Designing a minibinder against Roseateles aquatilis lysozyme

The target is a lysozyme from Roseateles aquatilis, or possibly one domain of it.

Target sequence: MTESPDPDVAERNVAAFLMMIRTAEGTAGPNGYRTMFGGRLFDSYADHPRQAKQFTNGAGQRLWTSAAGAYQFMAVSPIPGGSTRVNTWDRLQSKLGLPDFSPESQDAAAVELIREAGALGDVRAGRFDEAVAKVKSIWASMPGAGYAQPEKRLESLRLAFLNAGGSLA

Starting minibinder sequence: MRLTPEQREAVLNVLRDLREYADDEKRPEIDRLIERLERPEDDEDLFRRIEKVLKAFGKEAEGSFKFASAQAIIEEMLEAQ

Structure prediction before any mutation:
């Protein structure tokens, strides 16, 4: 029976998959871990910056987002009259006991999202297409542009994974 | 008003993705905008043209945070003019 991948390969695959996500999200650059929605930077890794920004989505709706860091995590953040409601960061921080919003904490939270989606085994084994299918709803990376080409998008993501040191099964 | 390097890369990332899916009528304008953005001599004309391209893909890009982020960046630049 075939079995689990070499632990070193599995670790490199996780790192490569994270870099692929960052590439798709536009946070692969040197300041990606400090990026807030709108390309703004925050200064301290002590906590999620919790700075919500209002924007207009593609359907014309005015929405609030607190997305920050390499994986654009949202956290409950103050807004006029209350707070934002999306709490993905807060939940993962509590679940994992994360002490801060450092790159290491952000990576750990992203890995936990991959695990919760049931994709971590796929990532570690290099089953790239299966892993992407399971996590694609978590990180919407490329607009459909009216010419939906999922195989072309998948190919581009696979190349980013390989370029980051990943090994396919 | 100029884009920061992070804002520039965010907008470029989206335009490059859109270029790949754009039809023959829109692709040349996207190529010109990418070329202008790679030279950091930002002006209101550049931002208005980018805004127009992003609006043309707004419905198809619904739900994409990086697309919405690029729109917010451009909106902020235009408000600063």
């Amino acid at each position: 029976m075939t079995e689990s991948p070499d632990p070193d390969v599995a670790e490199r695959n996780v790192a490569a998959f994270l870099m692929m996500i960052r590439t798709a999200e536009g946070t692969a650059g040197p300041n990606g871990y400090r990026t807030m929605f709108g390309g703004r930077l925050f200064d301290s890794y002590a906590d999620h910056p919790r700075q919500a920004k209002q924007f207009t989505n593609g359907a014309g709706q005015r929405l609030w987002t607190s997305a920050a860091g390499a994986y654009q995590f949202m956290a409950v953040s103050p807004i006029p009259g209350g707070s934002t409601r999306v709490n993905t960061w807060d939940r993962l921080q509590s679940k994992l006991g994360l002490p801060d919003f450092s790159p290491e904490s952000q990576d750990a939270a992203a890995v936990e999202l991959i695990r919760e989606a049931g994709a971590l085994g796929d990532v570690r084994a290099g089953r790239f297409d299966e892993a992407v299918a399971k996590v694609k709803s978590i990180w919407a990376s490329m607009p459909g542009a009216g010419y939906a080409q999922p195989e072309k998008r998948l190919e581009s993501l696979r190349l980013a994974f390989l370029n980051a040191g990943g090994s396919l099964a | 008003m100029r884009l920061t390097p992070e804002q520039r890369e965010a907008v470029l990332n989206v335009l490059r993705d859109l270029r790949e899916y754009a039809d023959d009528e829109k692709r040349p304008e996207i190529d010109r905008l990418i070329e202008r953005l790679e030279r950091p001599e930002d002006d209101e004309d550049l931002f208005r043209r980018i805004e127009k391209v992003l609006k043309a893909f707004g419905k198809e890009a619904e739900g994409s945070f990086k697309f919405a982020s690029a729109q917010a960046i451009i909106e902020e630049m235009l408000e600063a003019q």

The site on the target takes in a helix end and loop from Thr23 to Asn31, a stretch from Thr35 to Leu41, and a strand and loop from Lys53 to Ala59. It also includes Thr65, Ala67, Gln72, Met74 and several residues between Ala140 and Arg153. The starting binder meets the target through Glu6, Gln7, Asn13 and Tyr21 on helix 1, and Phe65, Lys66, Ala68, Ser69 and Ile73 on helix 4.

Nothing here has been assayed: all structures and effects on binding are computed. Each variant is made from the best design so far, the incumbent, and compared with it.

1. Glu60 to Tyr in helix 3, with Ile73 to Tyr in helix 4, has a strongly detrimental effect on predicted affinity. In the incumbent, Glu60 only grazes target Gly146, while Ile73 rests against target Gly38. Packing against glycine means lying close to the backbone, so an aromatic ring may not fit. The variant cannot be placed reliably on the target, however, and either mutation could be responsible.

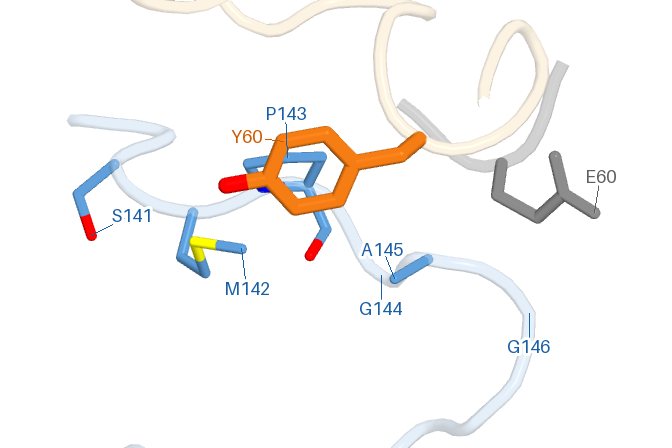
Glu60 to Tyr, overlaid on the earlier design's pose, with the old side chain gray, the new one orange and target Ser141 to Gly146 blue. Dashes in these pictures mark polar contacts in a single prediction; some don't hold up in repeat predictions, and the text doesn't count them.

2. In silico, Ala10 to Ile in helix 1, with Phe65 to Arg in helix 4, improves affinity over the incumbent. Ala10 has no stable contact, whereas Ile10 brushes target Gly26, Gly38 and Gly39. Position 65 trades target Met74 for Phe37, and the binder shifts, bringing its Glu6 against target Gly39 and its Glu9 against target Gly26. The gain may come from either side chain or from the new seating. Both mutations are carried forward.

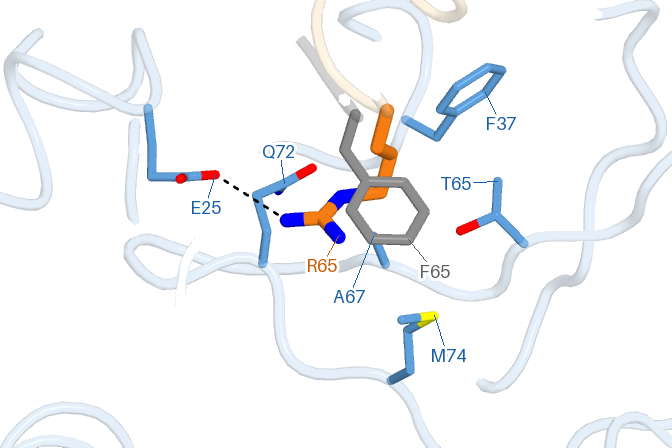
Phe65 to Arg, with target Glu25, Phe37, Gln72 and Met74.

3. Here Glu6 to Leu, in helix 1, is predicted to keep binding about steady. Leucine preserves the packing against target Gly39 and Leu41 but cannot make glutamate's hydrogen bond to target Asn31. The binder shifts, losing some contacts and gaining others, including a hydrogen bond from its Lys66 to the backbone of target Thr23. These exchanges plausibly cancel, and Glu6 stays.

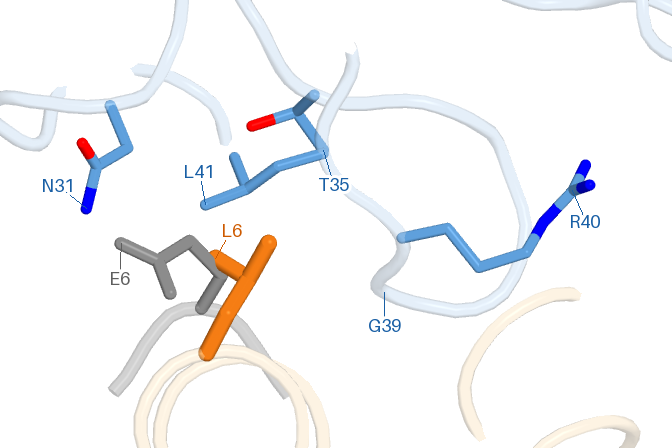
Glu6 to Leu, with target Asn31, Gly39 and Leu41.

4. Modelled engagement of the target wanes sharply with Ser64 to Asn, Arg65 to Phe, Ile73 to Tyr and Glu76 to Phe. In the incumbent, loop residue Ser64 skims target Tyr147. On helix 4, Arg65 meets target Phe37, Ile73 meets target Gly38, and Glu76 has no lasting partner. No dependable complex emerges. Tyr73 is a suspect because it also appears in variant 1, but it is not isolated.

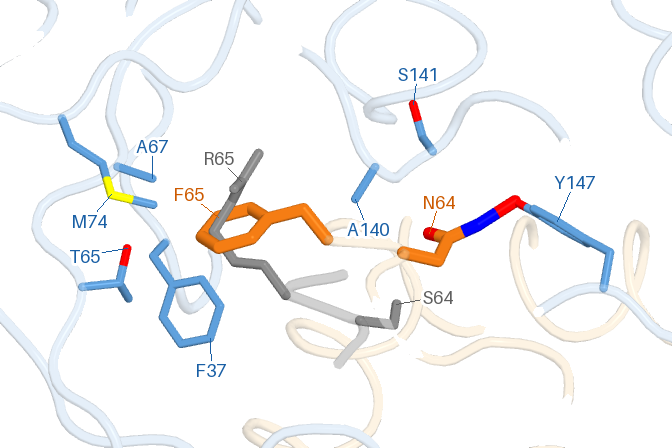
Arg65 to Phe and Ser64 to Asn, with target Phe37, Met74 and Tyr147.

5. The binder with Glu9 to His, Arg65 to Tyr, Ser69 to Leu and Glu76 to Tyr is expected to bind far less avidly than the incumbent. Beforehand, Glu9 lies against target Gly26, while Ser69 joins Arg65 on target Phe37 and hydrogen-bonds to the backbone of target Gly38. Leucine removes that hydroxyl and adds bulk, which could unseat helix 4. The variant's placement is too uncertain to check this.

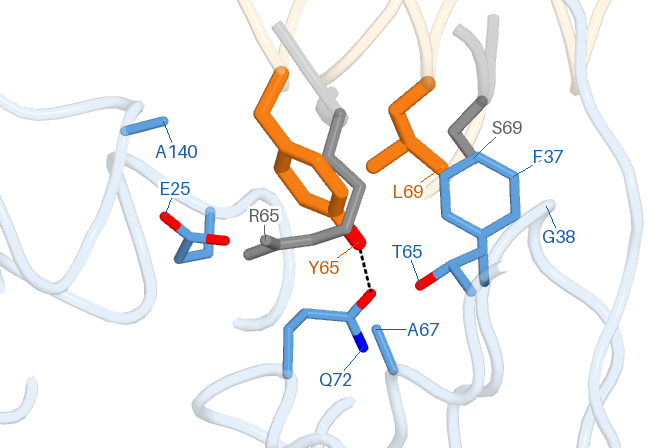
Arg65 to Tyr and Ser69 to Leu, with target Phe37, Gly38 and Gln72.

6. When Phe67 to Trp and Ser69 to Pro are introduced in helix 4, the predicted complex is weaker. Neither ring at position 67 holds a contact with the target. Pro69 still meets target Phe37 but loses the hydrogen bond to Gly38. As the binder shifts, its Arg65 leaves target Phe37 and its Lys66 loses a hydrogen bond to the backbone of target Ala24. Proline's tendency to distort helices is a plausible cause.

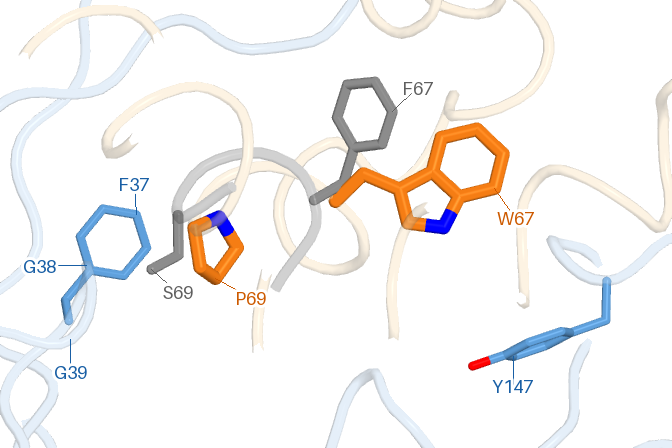
Ser69 to Pro and Phe67 to Trp, with target Phe37, Gly38, Gly39 and Tyr147.

7. Asn13 to Arg in helix 1, with Ser64 to Pro in the loop, is detrimental to computed affinity. Asn13 hydrogen-bonds to the backbone of target Thr23, whereas the longer arginine only grazes Thr23, Gly26 and Ser156. Pro64 settles against target Ala140, and new hydrogen bonds form elsewhere. The lost bond or a stiffened loop may outweigh those gains.

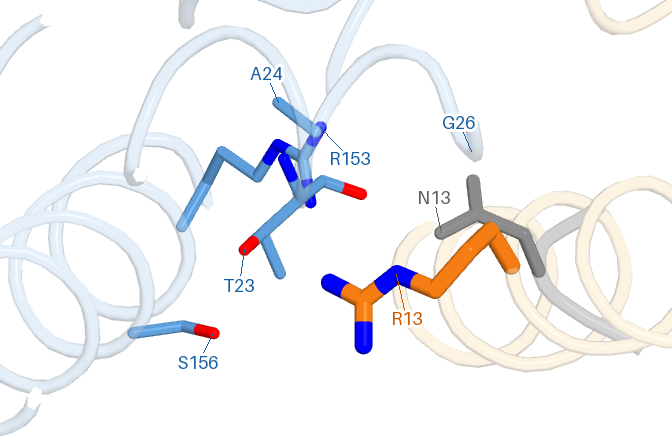
Asn13 to Arg, with target Thr23, Gly26, Arg153 and Ser156.

8. In silico, affinity declines with Glu9 to Gln in helix 1 and Gln71 to Arg in helix 4. Position 9 lets go of target Gly26, while position 71 merely swaps a glancing contact with target Thr56 for one with Gly58. Glutamine is about the size of glutamate, so the lost contact suggests that the carboxylate matters, although Arg71 may share the blame.

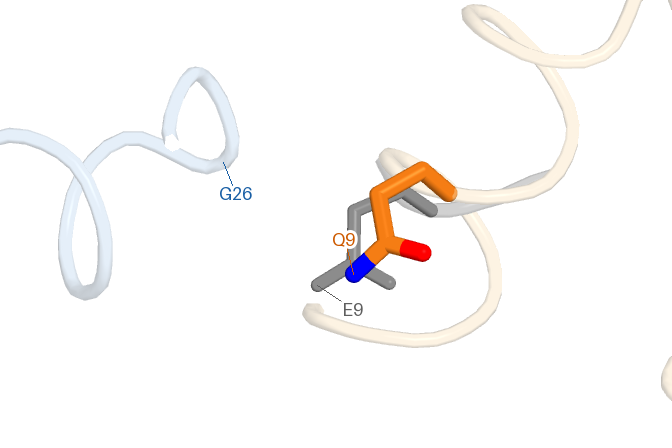
Glu9 to Gln, with target Gly26.

9. Here Ala61 to Phe in the loop, with Ala68 to Asn in helix 4, raises predicted binding. Position 61 has no stable contact before or after. Asn68 keeps alanine's packing against target Phe37 and Phe55 and extends to Asn57, so a modest polar side chain seems to suit the edge of this aromatic patch. Binder Tyr21 also gains target Ala148, and binder Arg65 gains target Gln72. The credit cannot be divided, and both mutations are kept.

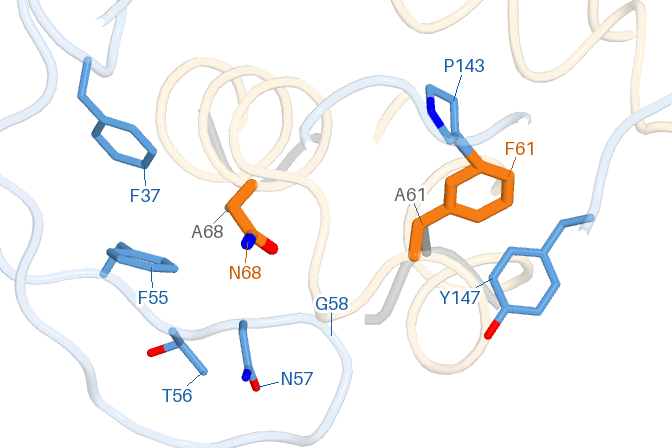
Ala68 to Asn and Ala61 to Phe, with target Phe37, Phe55, Asn57 and Tyr147.

10. With Asn68 to Met and Ser69 to Thr, modelled engagement wanes severely. Both original residues sit against target Phe37, and the variant has no trustworthy bound arrangement. Methionine is longer than asparagine, and threonine keeps a hydroxyl but adds a methyl branch. Crowding at either position is a reasonable inference.

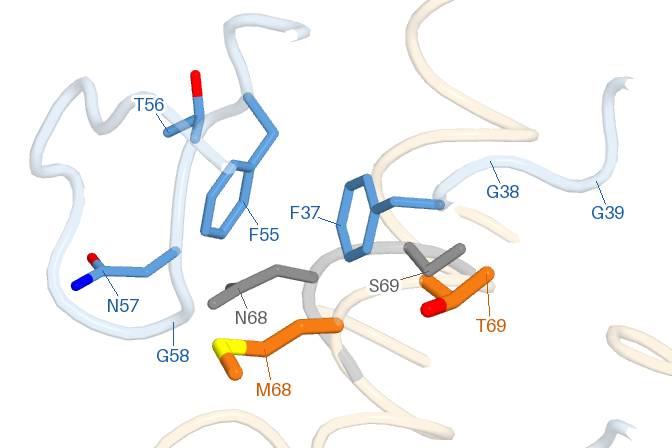
Asn68 to Met and Ser69 to Thr, with target Phe37, Gly38, Phe55 and Asn57.

11. The binder with Ala72 to Phe, in helix 4, is expected to bind more avidly than the incumbent. Alanine reaches only target Phe37, whereas phenylalanine also covers Gly38 and Lys53. This mutation comes alone, so it earns the credit. The ring probably buries more surface against the target's aromatic ring and the hydrocarbon part of the lysine. Phe72 joins the incumbent.

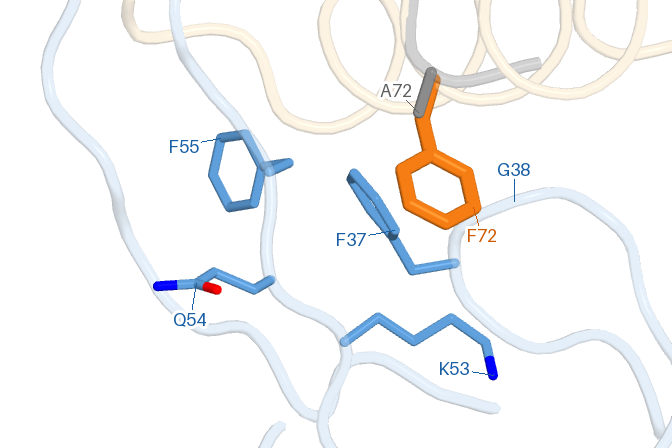
Ala72 to Phe, with target Phe37, Gly38 and Lys53.

12. When Glu6 to Asp and Arg65 to Lys are introduced, the computed complex is weaker. Asp6 retains the contacts with target Asn31 and Leu41. Lys65 lies against target Met74, as Arg65 now does in the incumbent, and adds a hydrogen bond to the backbone of target Gln72. These local contacts do not explain the decline. The cost may be indirect, since binder Glu9 loses its hydrogen bonds to the backbone of target Ala28 and Gly29.

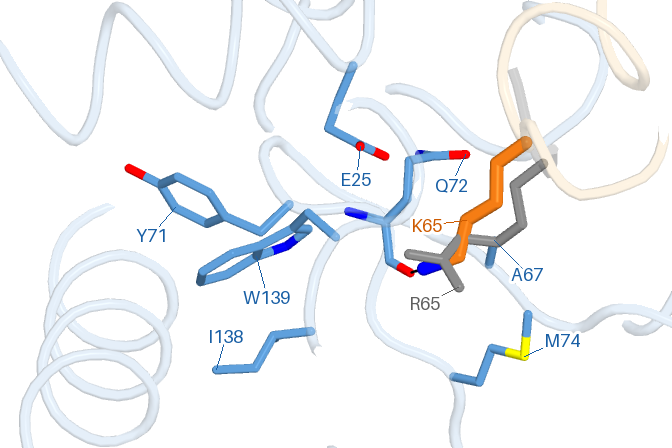
Arg65 to Lys, with target Glu25, Gln72 and Met74.

13. The predicted effect of Glu9 to Leu, Asp17 to Tyr, Tyr21 to Phe and Ser69 to His is highly detrimental. On helix 1, Leu9 cannot hydrogen-bond to target Ala28 and Gly29. Position 17 gives up a salt bridge with target Arg153 to lie against Tyr147, and position 21 moves from target Tyr147 to Gln149 and Lys152. His69 bonds to the backbone of both target Gly38 and Gly39, but binder Asn68 leaves target Phe37. Lost polar anchors and added bulk at position 69 could both contribute.

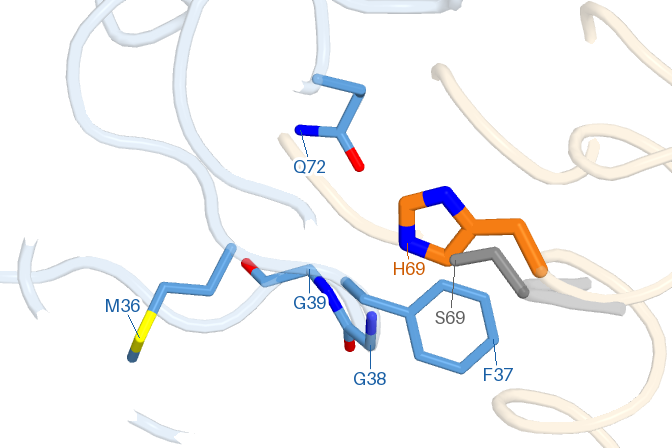
Ser69 to His, with target Phe37, Gly38 and Gly39.

14. Modelled engagement intensifies with Asn13 to Ser, Glu62 to Thr, Gly63 to Lys and Arg65 to Asp. Ser13 only skims target Gly26 and Asp65 only skims target Met74, where their predecessors pack. In the loop, Thr62 lies against target Asn57 and Ala59 without glutamate's hydrogen bond to the Ala59 backbone, and position 63 still grazes target Ala140. Binder Glu9 gains target Thr27, but binder Glu76 loses a salt bridge with target Arg40. The contacts offer no clear reason for the improvement. All four mutations are carried forward.

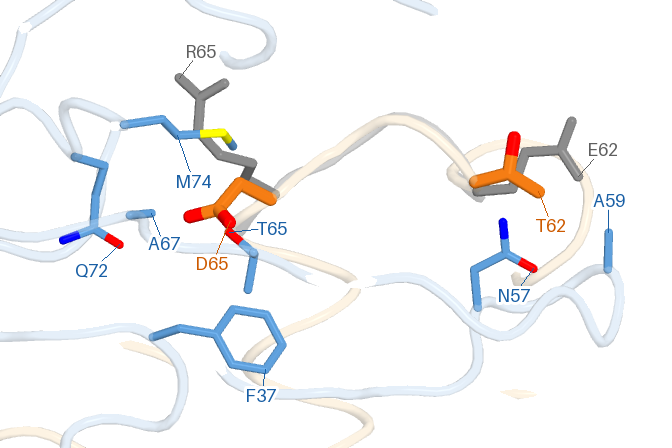
Arg65 to Asp and Glu62 to Thr, with target Phe37, Asn57, Ala59 and Met74.

15. Here Phe61 to Met, in the loop, keeps predicted binding roughly steady. The flexible methionine rests against target Tyr147, which phenylalanine only brushes, but binder Tyr21 loses its packing against target Gly146. One change may offset the other, and Phe61 stays.

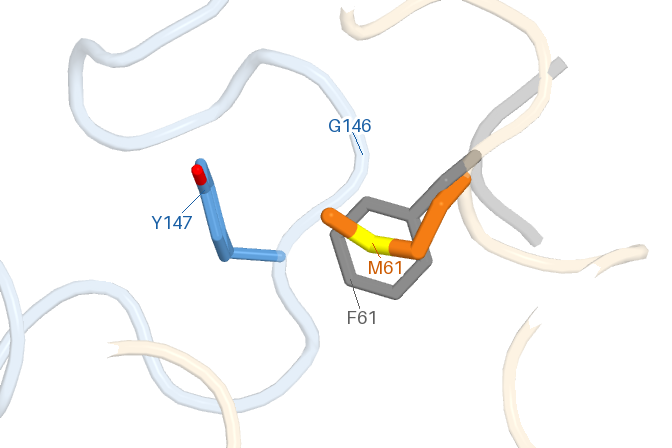
Phe61 to Met, with target Gly146 and Tyr147.

16. The binder with Ala22 to Leu, Arg27 to Glu, Ser69 to Leu and Gln71 to His is expected to bind far less avidly than the incumbent. Loop residue Ala22 has no lasting partner, Arg27 in helix 2 grazes target Gln149, and Gln71 skims target Thr56 to Gly58. Only Ser69 is closely engaged, at target Phe37 and Gly38. As in variant 5, no reliable complex is found, which casts suspicion on the shared Leu69 without proving it responsible.

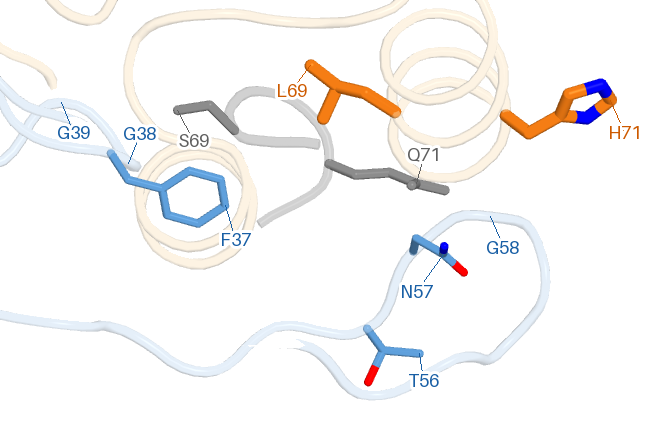
Ser69 to Leu and Gln71 to His, overlaid on the earlier design's pose, with target Phe37 to Gly39 and Thr56 to Gly58.

The best design overall is variant 14, which has a confidently modelled interface and is predicted to bind far better than the start. It carries Ala10 to Ile, Asn13 to Ser, Ala61 to Phe, Glu62 to Thr, Gly63 to Lys, Phe65 to Asp, Ala68 to Asn and Ala72 to Phe.

Final sequence: MRLTPEQREIVLSVLRDLREYADDEKRPEIDRLIERLERPEDDEDLFRRIEKVLKAFGKEFTKSDKFNSAQFIIEEMLEAQ

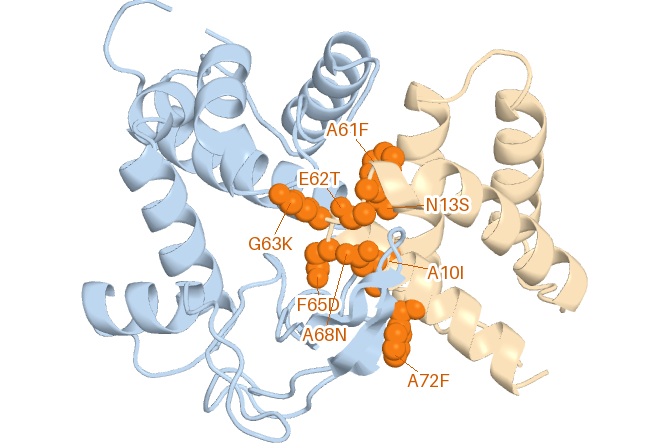
The whole final complex, with the target pale blue, the binder pale orange and side chains that differ from the start as orange spheres.

The predictions favor a binder whose helix 4 fits closely around target Phe37 and Gly38. That means a modest side chain such as asparagine at 68, a small hydrogen-bonding serine at 69, isoleucine at 73 and an aromatic ring at 72, the only gain traced to a single mutation. Binder Lys66 adds a hydrogen bond to the backbone of target Ala24, and binder Thr62 covers target Asn57 and Ala59. Position 65 shows no simple charge preference, since arginine and aspartate each appear in an improved variant.

On helix 1, the predictions favor keeping the polar anchors: an acidic Glu9 for the backbone of target Ala28 and Gly29, Asp17 for target Arg153, and Tyr21 for target Gly146 and Tyr147. Binder position 6 accepts glutamate or leucine. The predictions argue against replacing Ser69, placing methionine at 68 or tyrosine at 73, and removing the acids at 9 and 17, although each of these warnings rests on variants with more than one mutation.